Design review of a nanobody against a Sulfurimonas DUF167 family protein

The target was a DUF167 family protein from Sulfurimonas sp.

Target sequence: MRARDLAHLFYEWEGDVLVVNILGTPAAKRDVIGKVKGNQLKVSVKAQPQNGKATDYMVVFLAKELGVSTSAIEVVYGRESIHKQLRIKAPKKLPDNIEFE

Starting nanobody, numbered sequentially along the chain: QVQLQESGGGLVQAGGSLRLSCAGSGRISSLRSVAWFRQAPGKEREFVSSIRISDGSTVYRDSVKGRFTIARDNAANAVYLQMNSLKPEDTAVYYCAARGAFNRKVYWGQGTQVTVSS

Computed backbone of the complex, before any changes:
């Protein structure tokens, strides 16, 4: 029996759309895509957590990291929560912990 | 910028075989992984198979396991998808995609048509 395939605990693909669960850390010292925690990818941003501003900032940051425009990113839920789900259409770059499958 | 080109598509009867090839403008050794996707008319593009270049490990969509084989062809500087026991449901445009070994870029091919007649 082959070793188990990687379990997609924090993301999945719906066609060319990447669906990812995010654990956000606002007011961080750095903008960074961090490690996986459970079923969520940790993402830190410098922006303060007020009125969805940290989420808007995170979308801009992730757009750059994933090689898409901000219009390609939809916040499915969690605009005002640290627990978020995003949909990213046709990313042109991927973090090391996300694979094609 | 790496440009990928698929070849080997065509028309085949059910139960037949085809071999798709994915070649790029650069060396396959500079890639992290290569994958095949497919898209049937009116459906979303779906993952078929992938190979990690560094260690040769492979992943297959359940519906193609045992029928399809992805492998690297060093002599041809390409990755191929051997498709055996083809079914009408395998009819689609097949795309290869690649991920760079030392950057986060994803490269897509233009697609090759595979048509399986009953």
């Amino acid at each position: 029996m082959r070793a188990r395939d990687l379990a997609h605990l924090f993301y999945e693909w719906e066609g060319d759309v990447l669906v990812v669960n995010i654990l956000g850390t606002p007011a961080a010292k750095r903008d960074v895509i961090g490690k996986v925690k459970g079923n969520q990818l940790k993402v830190s941003v410098k922006a303060q957590p007020q009125n969805g501003k940290a989420t808007d900032y995170m979308v801009v940051f992730l757009a750059k990291e994933l090689g898409v425009s901000t219009s390609a990113i939809e916040v499915v839920y969690g605009r005002e929560s640290i627990h978020k789900q995003l949909r990213i259409k046709a990313p042109k770059k991927l973090p090391d912990n996300i694979e094609f499958e | 910028q790496v440009q990928l080109q698929e070849s080997g598509g065509g028309l085949v009867q059910a139960g037949g075989s085809l071999r798709l090839s994915c070649a790029g403008s650069g060396r396959i050794s500079s890639l992290r992984s290569v994958a095949w996707f497919r898209q049937a008319p009116g459906k979303e593009r779906e993952f078929v198979s992938s190979i990690r270049i560094s260690d040769g490990s492979t992943v297959y969509r359940d519906s193609v396991k045992g029928r399809f084989t992805i492998a690297r062809d060093n002599a041809a500087n390409a990755v191929y998808l051997q498709m055996n026991s083809l079914k009408p449901e395998d009819t689609a445009v097949y795309y290869c995609a690649a991920r760079g070994a030392f950057n986060r870029k994803v490269y897509w091919g233009q697609g090759t048509q595979v048509t399986v007649s009953s």

All structures and binding changes described here are computational predictions, not experimental observations.

The first step was Ala35Phe in the binder's CDR1, where the alanine lay against target Phe100. The prediction was that it would make the binder less potent than the reference, meaning the best design so far, here the starting nanobody. The variant could not be placed reliably on the target. A phenyl ring probably claimed space that Phe100 needed, and Ala35 was retained.

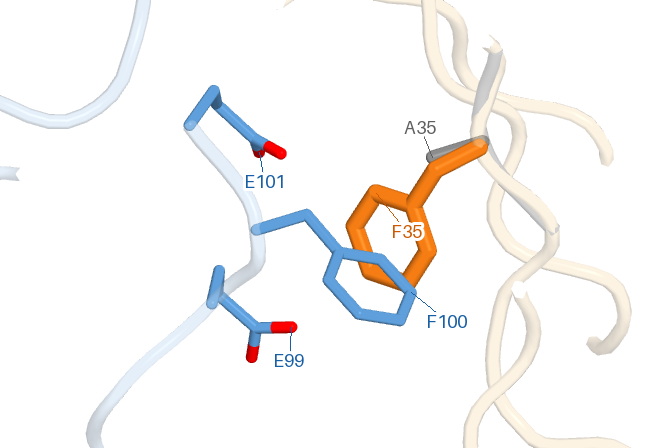
Ala35Phe laid onto the earlier pose near target Glu99, Phe100 and Glu101, with the old side chain gray, the new one orange and target residues blue. In every panel, a dashed line is a polar contact in that particular model; the discussion ignores those that don't recur across predictions.

Arg99Phe changed a CDR3 arginine that hydrogen-bonded to the target backbone at Leu94, Pro95 and Ile98, formed a salt bridge with Asp96, and rested against Leu94 and Phe100. Against the target, this variant was predicted to perform worse than the reference. No dependable pose emerged, so any explanation is tentative, but a broad, rigid ring may have fitted poorly beside Leu94 and Phe100. The substitution was dropped.

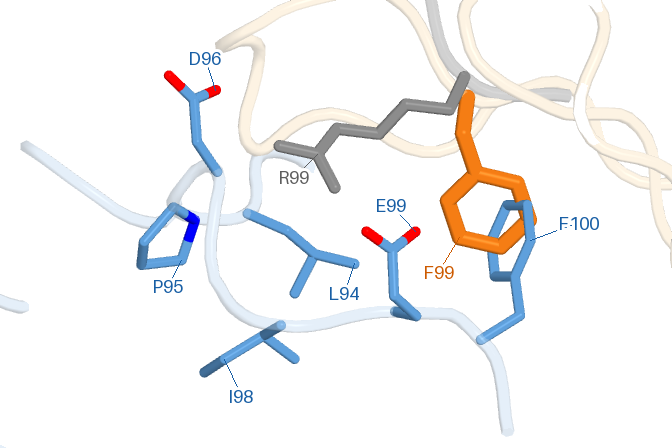
Arg99Phe laid onto the earlier pose, with target Leu94, Pro95, Asp96, Ile98 and Phe100.

Asn103Asp put a negative charge at a CDR3 position that had no consistent contact with the target. Introducing it gave tighter predicted binding, and the variant became the reference. The aspartate made no lasting contact either, and the salt bridge between binder Arg32 and target Asp96 disappeared. The contacts did not explain the gain, though an effect on the loop's shape or charge balance was possible.

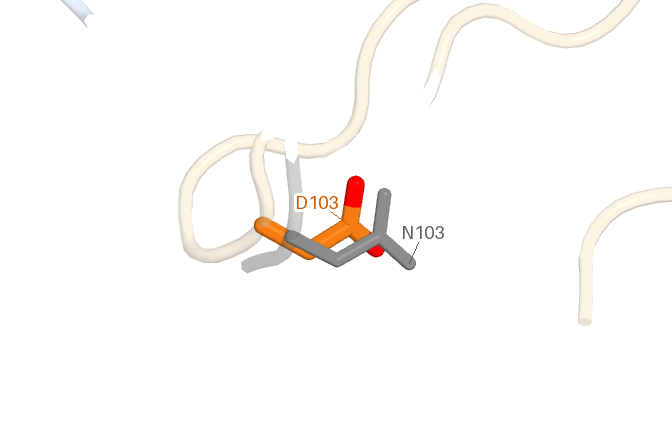
Asn103Asp, with no target residue close enough to be drawn.

Val106Ile lengthened a CDR3 side chain that touched target Leu94 and Phe100, at a position joined to Lys92 by a backbone-to-backbone hydrogen bond. The model suggested that this would make the binder more potent than the reference. Isoleucine kept those interactions and also packed against Lys92. Elsewhere, binder Ser50 gained a hydrogen bond to target Arg4, and binder Arg52 came up against Arg4 despite their like charges. The extra carbon likely filled the site better while preserving valine's branching at the beta carbon, which suits an extended backbone. Ile106 was carried forward with Asp103.

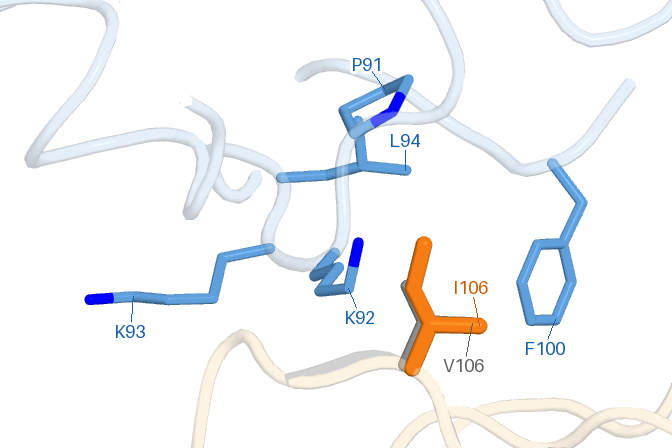
Val106Ile among target Pro91, Lys92, Lys93, Leu94 and Phe100.

Ile106Met then replaced that isoleucine, with its backbone bond to target Lys92 and its packing against Lys92, Leu94 and Phe100. This variant performed far worse than the reference in the prediction, and its position on the target was uncertain. Methionine is also hydrophobic, but it is longer, unbranched and more flexible, which suggested that shape mattered here as well as greasiness. Ile106 stayed.

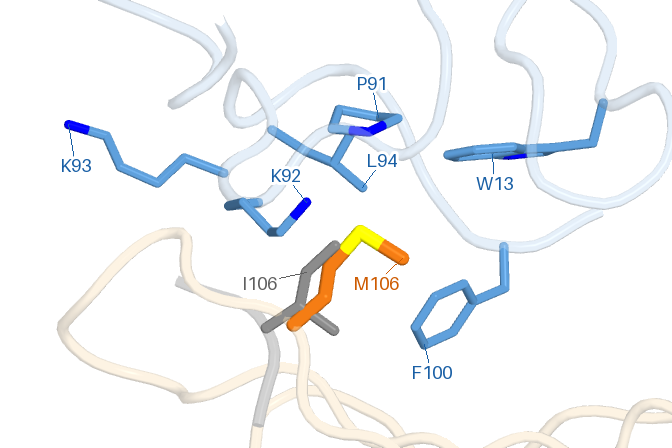
Ile106Met with target Trp13, Pro91, Lys92, Lys93, Leu94 and Phe100.

Arg32Tyr altered a CDR1 arginine that hydrogen-bonded to the backbone of target Asp96 and paired with the charge of Glu99. With it came much looser predicted binding, and it was not kept. Tyrosine preserved the backbone bond but could not form the salt bridge. Binder Lys105 gained contact with target Lys93, while binder Ser57 and Thr58 lost theirs with target Arg4 and Arg2, respectively. Removing a positive charge beside an acidic stretch of the target was the likeliest cost.

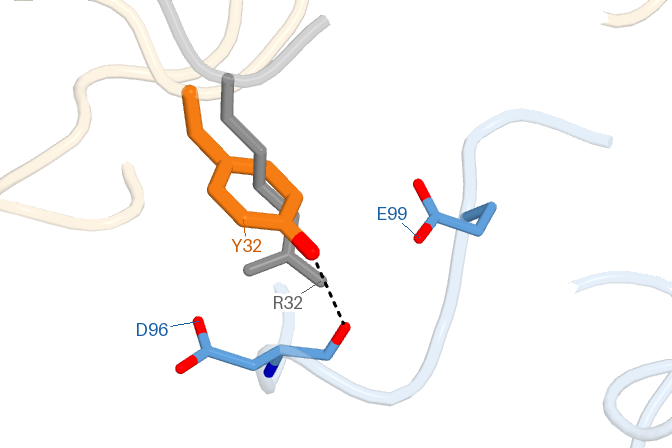
Arg32Tyr beside target Asp96 and Glu99.

Val59Ala shortened a CDR2 side chain that lay against target Arg4, Leu6 and Glu101. It was predicted to leave the binder about as potent as the reference. Alanine reached only Glu101, so the packing against Arg4 and Leu6 apparently contributed little. The reference kept Val59.

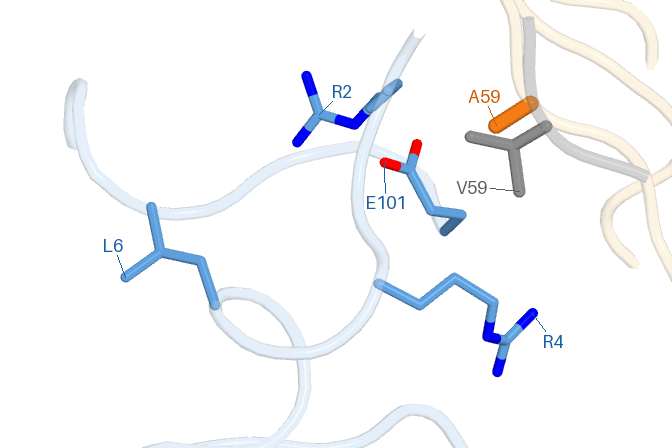
Val59Ala near target Arg2, Arg4, Leu6 and Glu101.

Ser50Tyr enlarged a CDR2 residue that hydrogen-bonded to target Arg4 and Glu101. The variant's computed performance against the target was worse than that of the reference. Tyrosine instead hydrogen-bonded to Glu99 and leaned on Glu99 and Phe100, while binder Arg52 and Ser57 lost touch with Arg4. The new contacts seemingly did not repay the disruption of the polar network around the small serine, and Ser50 remained.

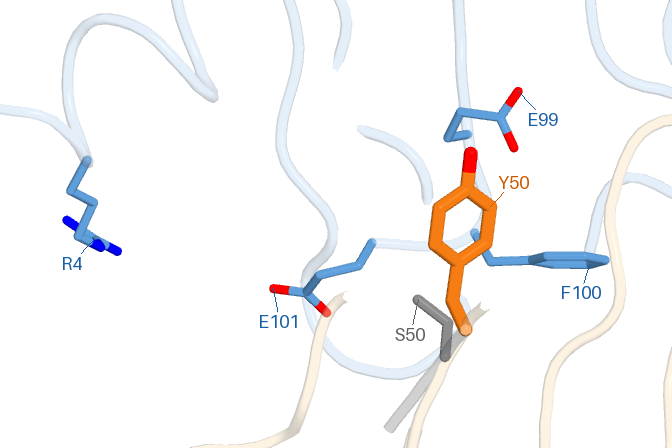
Ser50Tyr with target Arg4, Glu99, Phe100 and Glu101.

Arg99Leu returned to the CDR3 arginine, which in the current reference bonded to the target backbone at Leu94, Pro95 and Ile98 and packed against Leu94 and Phe100. Introducing it led to much tighter predicted binding. Leucine kept the nonpolar contacts and gave up the hydrogen bonds. Binder Arg32 took over the bonds to Pro95 and Ile98, and binder Ser33 gained one to target Glu99.

The likely reading was that leucine matched the hydrophobic surface without burying a charge, while making room for another arginine to satisfy the target backbone. Phenylalanine, tried on the starting design, had also removed the charge, so leucine's smaller, aliphatic shape probably mattered too. Leu99 joined Asp103 and Ile106 in the new reference.

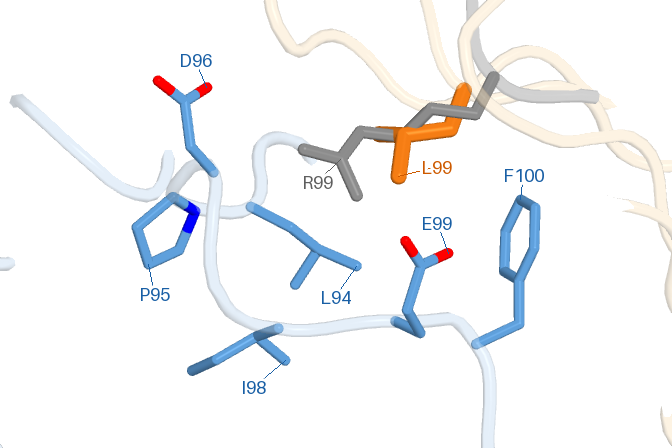
Arg99Leu with target Leu94, Pro95, Asp96, Ile98, Glu99 and Phe100.

Asp103Trp changed the CDR3 aspartate, which by then just grazed target Lys93. The prediction made this variant far less potent than the reference, and it yielded no trustworthy pose. So faint a contact could hardly account for the loss. Together with the earlier gain from Asn103Asp, the result hinted that the loop preferred a small, acidic residue here, and Asp103 was retained.

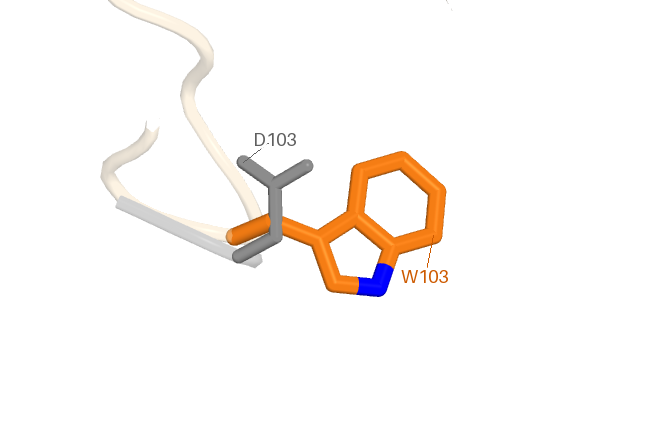
Asp103Trp, with no target residue near enough to be shown.

Ile106Pro again replaced the CDR3 residue that paired with the backbone of target Lys92 and nestled against Lys92, Leu94 and Phe100. Against the target, it was predicted to perform far worse than the reference. The model found no convincing arrangement for the complex. Proline has no amide hydrogen and restricts backbone geometry, so it probably disrupted the pairing with Lys92 as well as the packing. It was discarded.

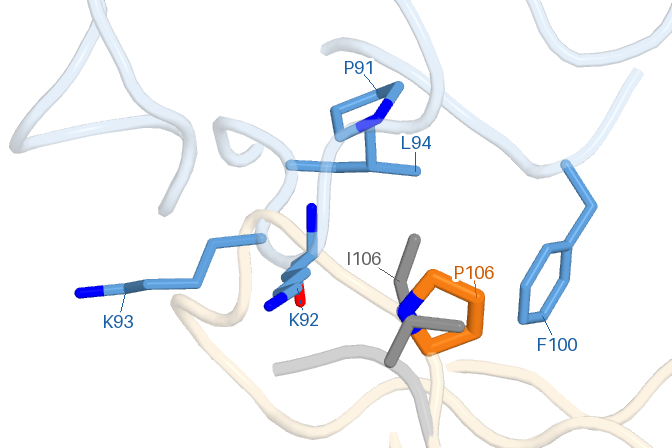
Ile106Pro laid onto the earlier pose, with target Lys92, Lys93, Leu94 and Phe100.

Arg32Ser cut back an arginine that now bonded to the target backbone at Pro95, Asp96 and Ile98, lay against Asp96, and formed salt bridges with Asp96 and Glu99. Predicted binding became much looser. Serine managed only a hydrogen bond to Glu99, and binder Ser33 lost contact with target Phe100, although binder Arg104 gained bonds to the backbone of Leu94 and Pro95. Serine presumably lacked both the reach and the charge for this site, so Arg32 stayed.

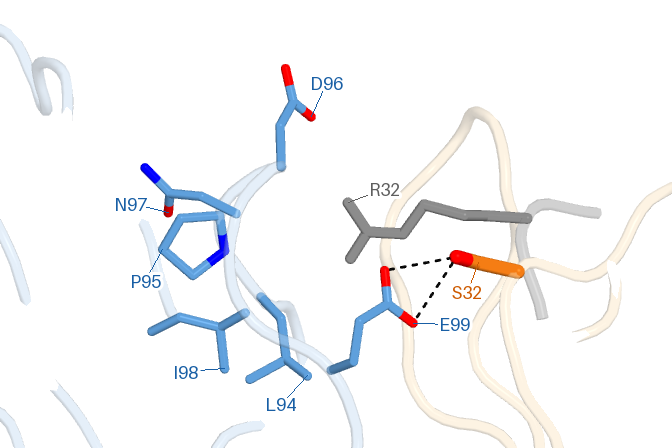
Arg32Ser facing the target stretch from Leu94 to Glu99.

Ser33Val replaced the neighboring CDR1 serine, which hydrogen-bonded to target Glu99 and touched Phe100. The model indicated a far less potent binder than the reference. Valine could not make the hydrogen bond and only brushed Phe100. Binder Arg32 also lost its bonds to the backbone of Pro95 and Asp96, while binder Arg104 picked up bonds at Pro95 and Ile98. The small hydroxyl side chain seemed both to engage Glu99 and to let Arg32 sit well, and it was kept.

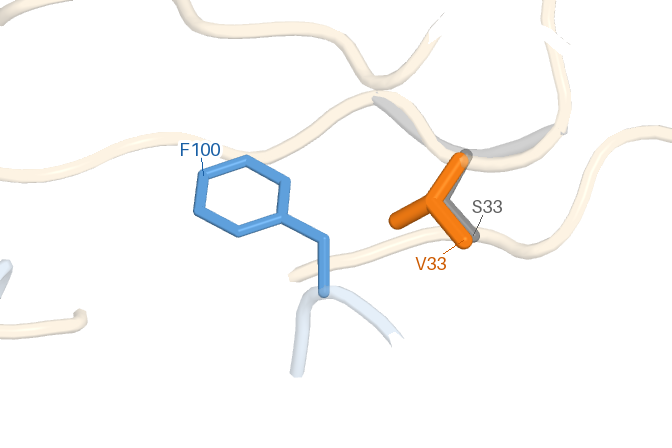
Ser33Val beside target Phe100, with the old binder laid onto the new pose.

Ile106Ser put a small polar residue in place of the isoleucine that was backbone-bonded to target Lys92 and in contact with Lys92, Leu94 and Phe100. This variant's predicted performance fell far below that of the reference. Serine preserved the backbone pairing and added a hydrogen bond of its own to the Lys92 backbone, but the packing vanished, as did binder Ser33's contact with Phe100. Hydrogen bonding apparently could not replace the hydrophobic fit, and Ile106 remained.

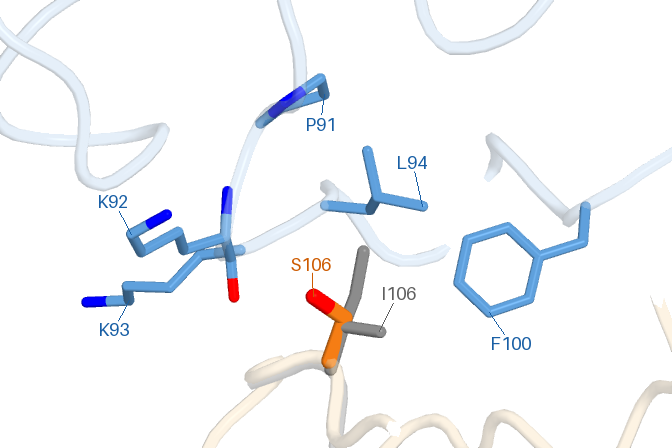
Ile106Ser with target Pro91, Lys92, Lys93, Leu94 and Phe100.

Leu31Phe changed a CDR1 residue with no persistent target contact. Predicted binding held roughly steady. Phenylalanine likewise stayed clear of the target, which probably explained the tolerance. Binder Arg32 lost its salt bridge with target Asp96 without evident cost, suggesting that this particular interaction was dispensable. The reference kept Leu31.

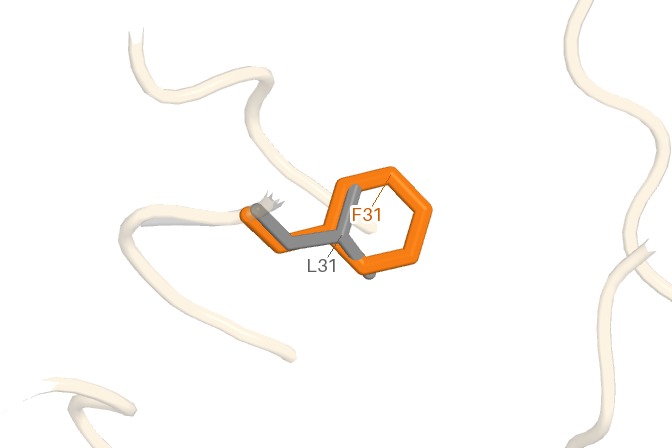
Leu31Phe, with no target residue within drawing range.

Arg32His exchanged the arginine that engaged the target backbone at Pro95, Asp96 and Ile98 and the charges of Asp96 and Glu99. It was expected to leave the binder less potent than the reference. The pose shifted, histidine merely rested against Glu99, and binder Ser33 lost its hydrogen bond to that residue. Binder Arg104 bonded to the backbone of Leu94, Pro95 and Ile98, perhaps compensating in part. Shorter and mostly neutral, histidine apparently could not do arginine's job any more than tyrosine or serine could, and it was set aside.

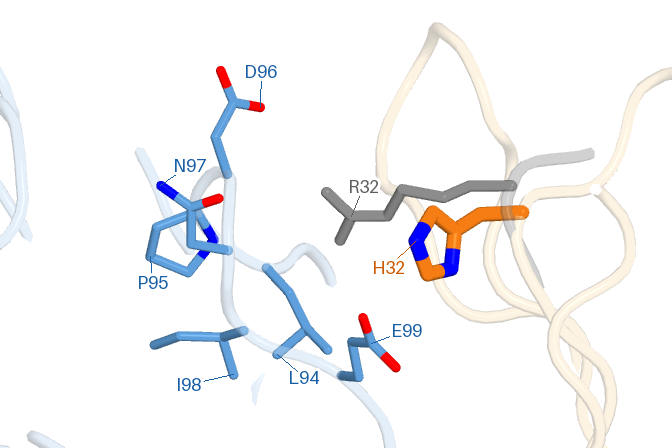
Arg32His facing target residues Leu94 to Glu99.

The best design overall was Arg99Leu + Asn103Asp + Val106Ile. It was predicted to bind far better than the starting nanobody, and its interface was modelled with confidence.

Final sequence: QVQLQESGGGLVQAGGSLRLSCAGSGRISSLRSVAWFRQAPGKEREFVSSIRISDGSTVYRDSVKGRFTIARDNAANAVYLQMNSLKPEDTAVYYCAALGAFDRKIYWGQGTQVTVSS

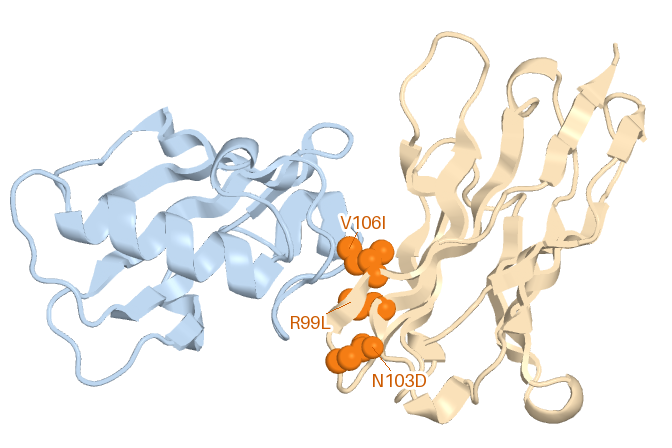
The whole final complex, with the target pale blue, the binder pale orange and the side chains that differ from the start as orange spheres.

The predictions favored a binder that gripped the target's C-terminal loop, from Lys92 to Glu101, with a close hydrophobic fit around Leu94 and Phe100. Binder Leu99 and Ile106 touched both residues, and Ala35, Phe37, Phe47 and Ala97 completed the surroundings of Phe100. Leucine did best at position 99 and a beta-branched aliphatic residue at 106, where isoleucine beat valine. Backbone hydrogen bonds from binder Ile106 to target Lys92 and from binder Arg104 to target Leu94 secured CDR3 alongside the loop.

On the polar side, the predictions favored arginine at binder position 32, reaching Glu99 and the target backbone at Pro95, Asp96 and Ile98, with a small serine at 33 to bond with Glu99. They also preferred serine to tyrosine at 50 and, for reasons the contacts left unclear, aspartate at 103. Positions 31 and 59 tolerated the substitutions tried. What the predictions disfavored was an aromatic ring at 35, 50, 99 or 103, methionine, proline or serine at 106, valine at 33, and every tested replacement for Arg32.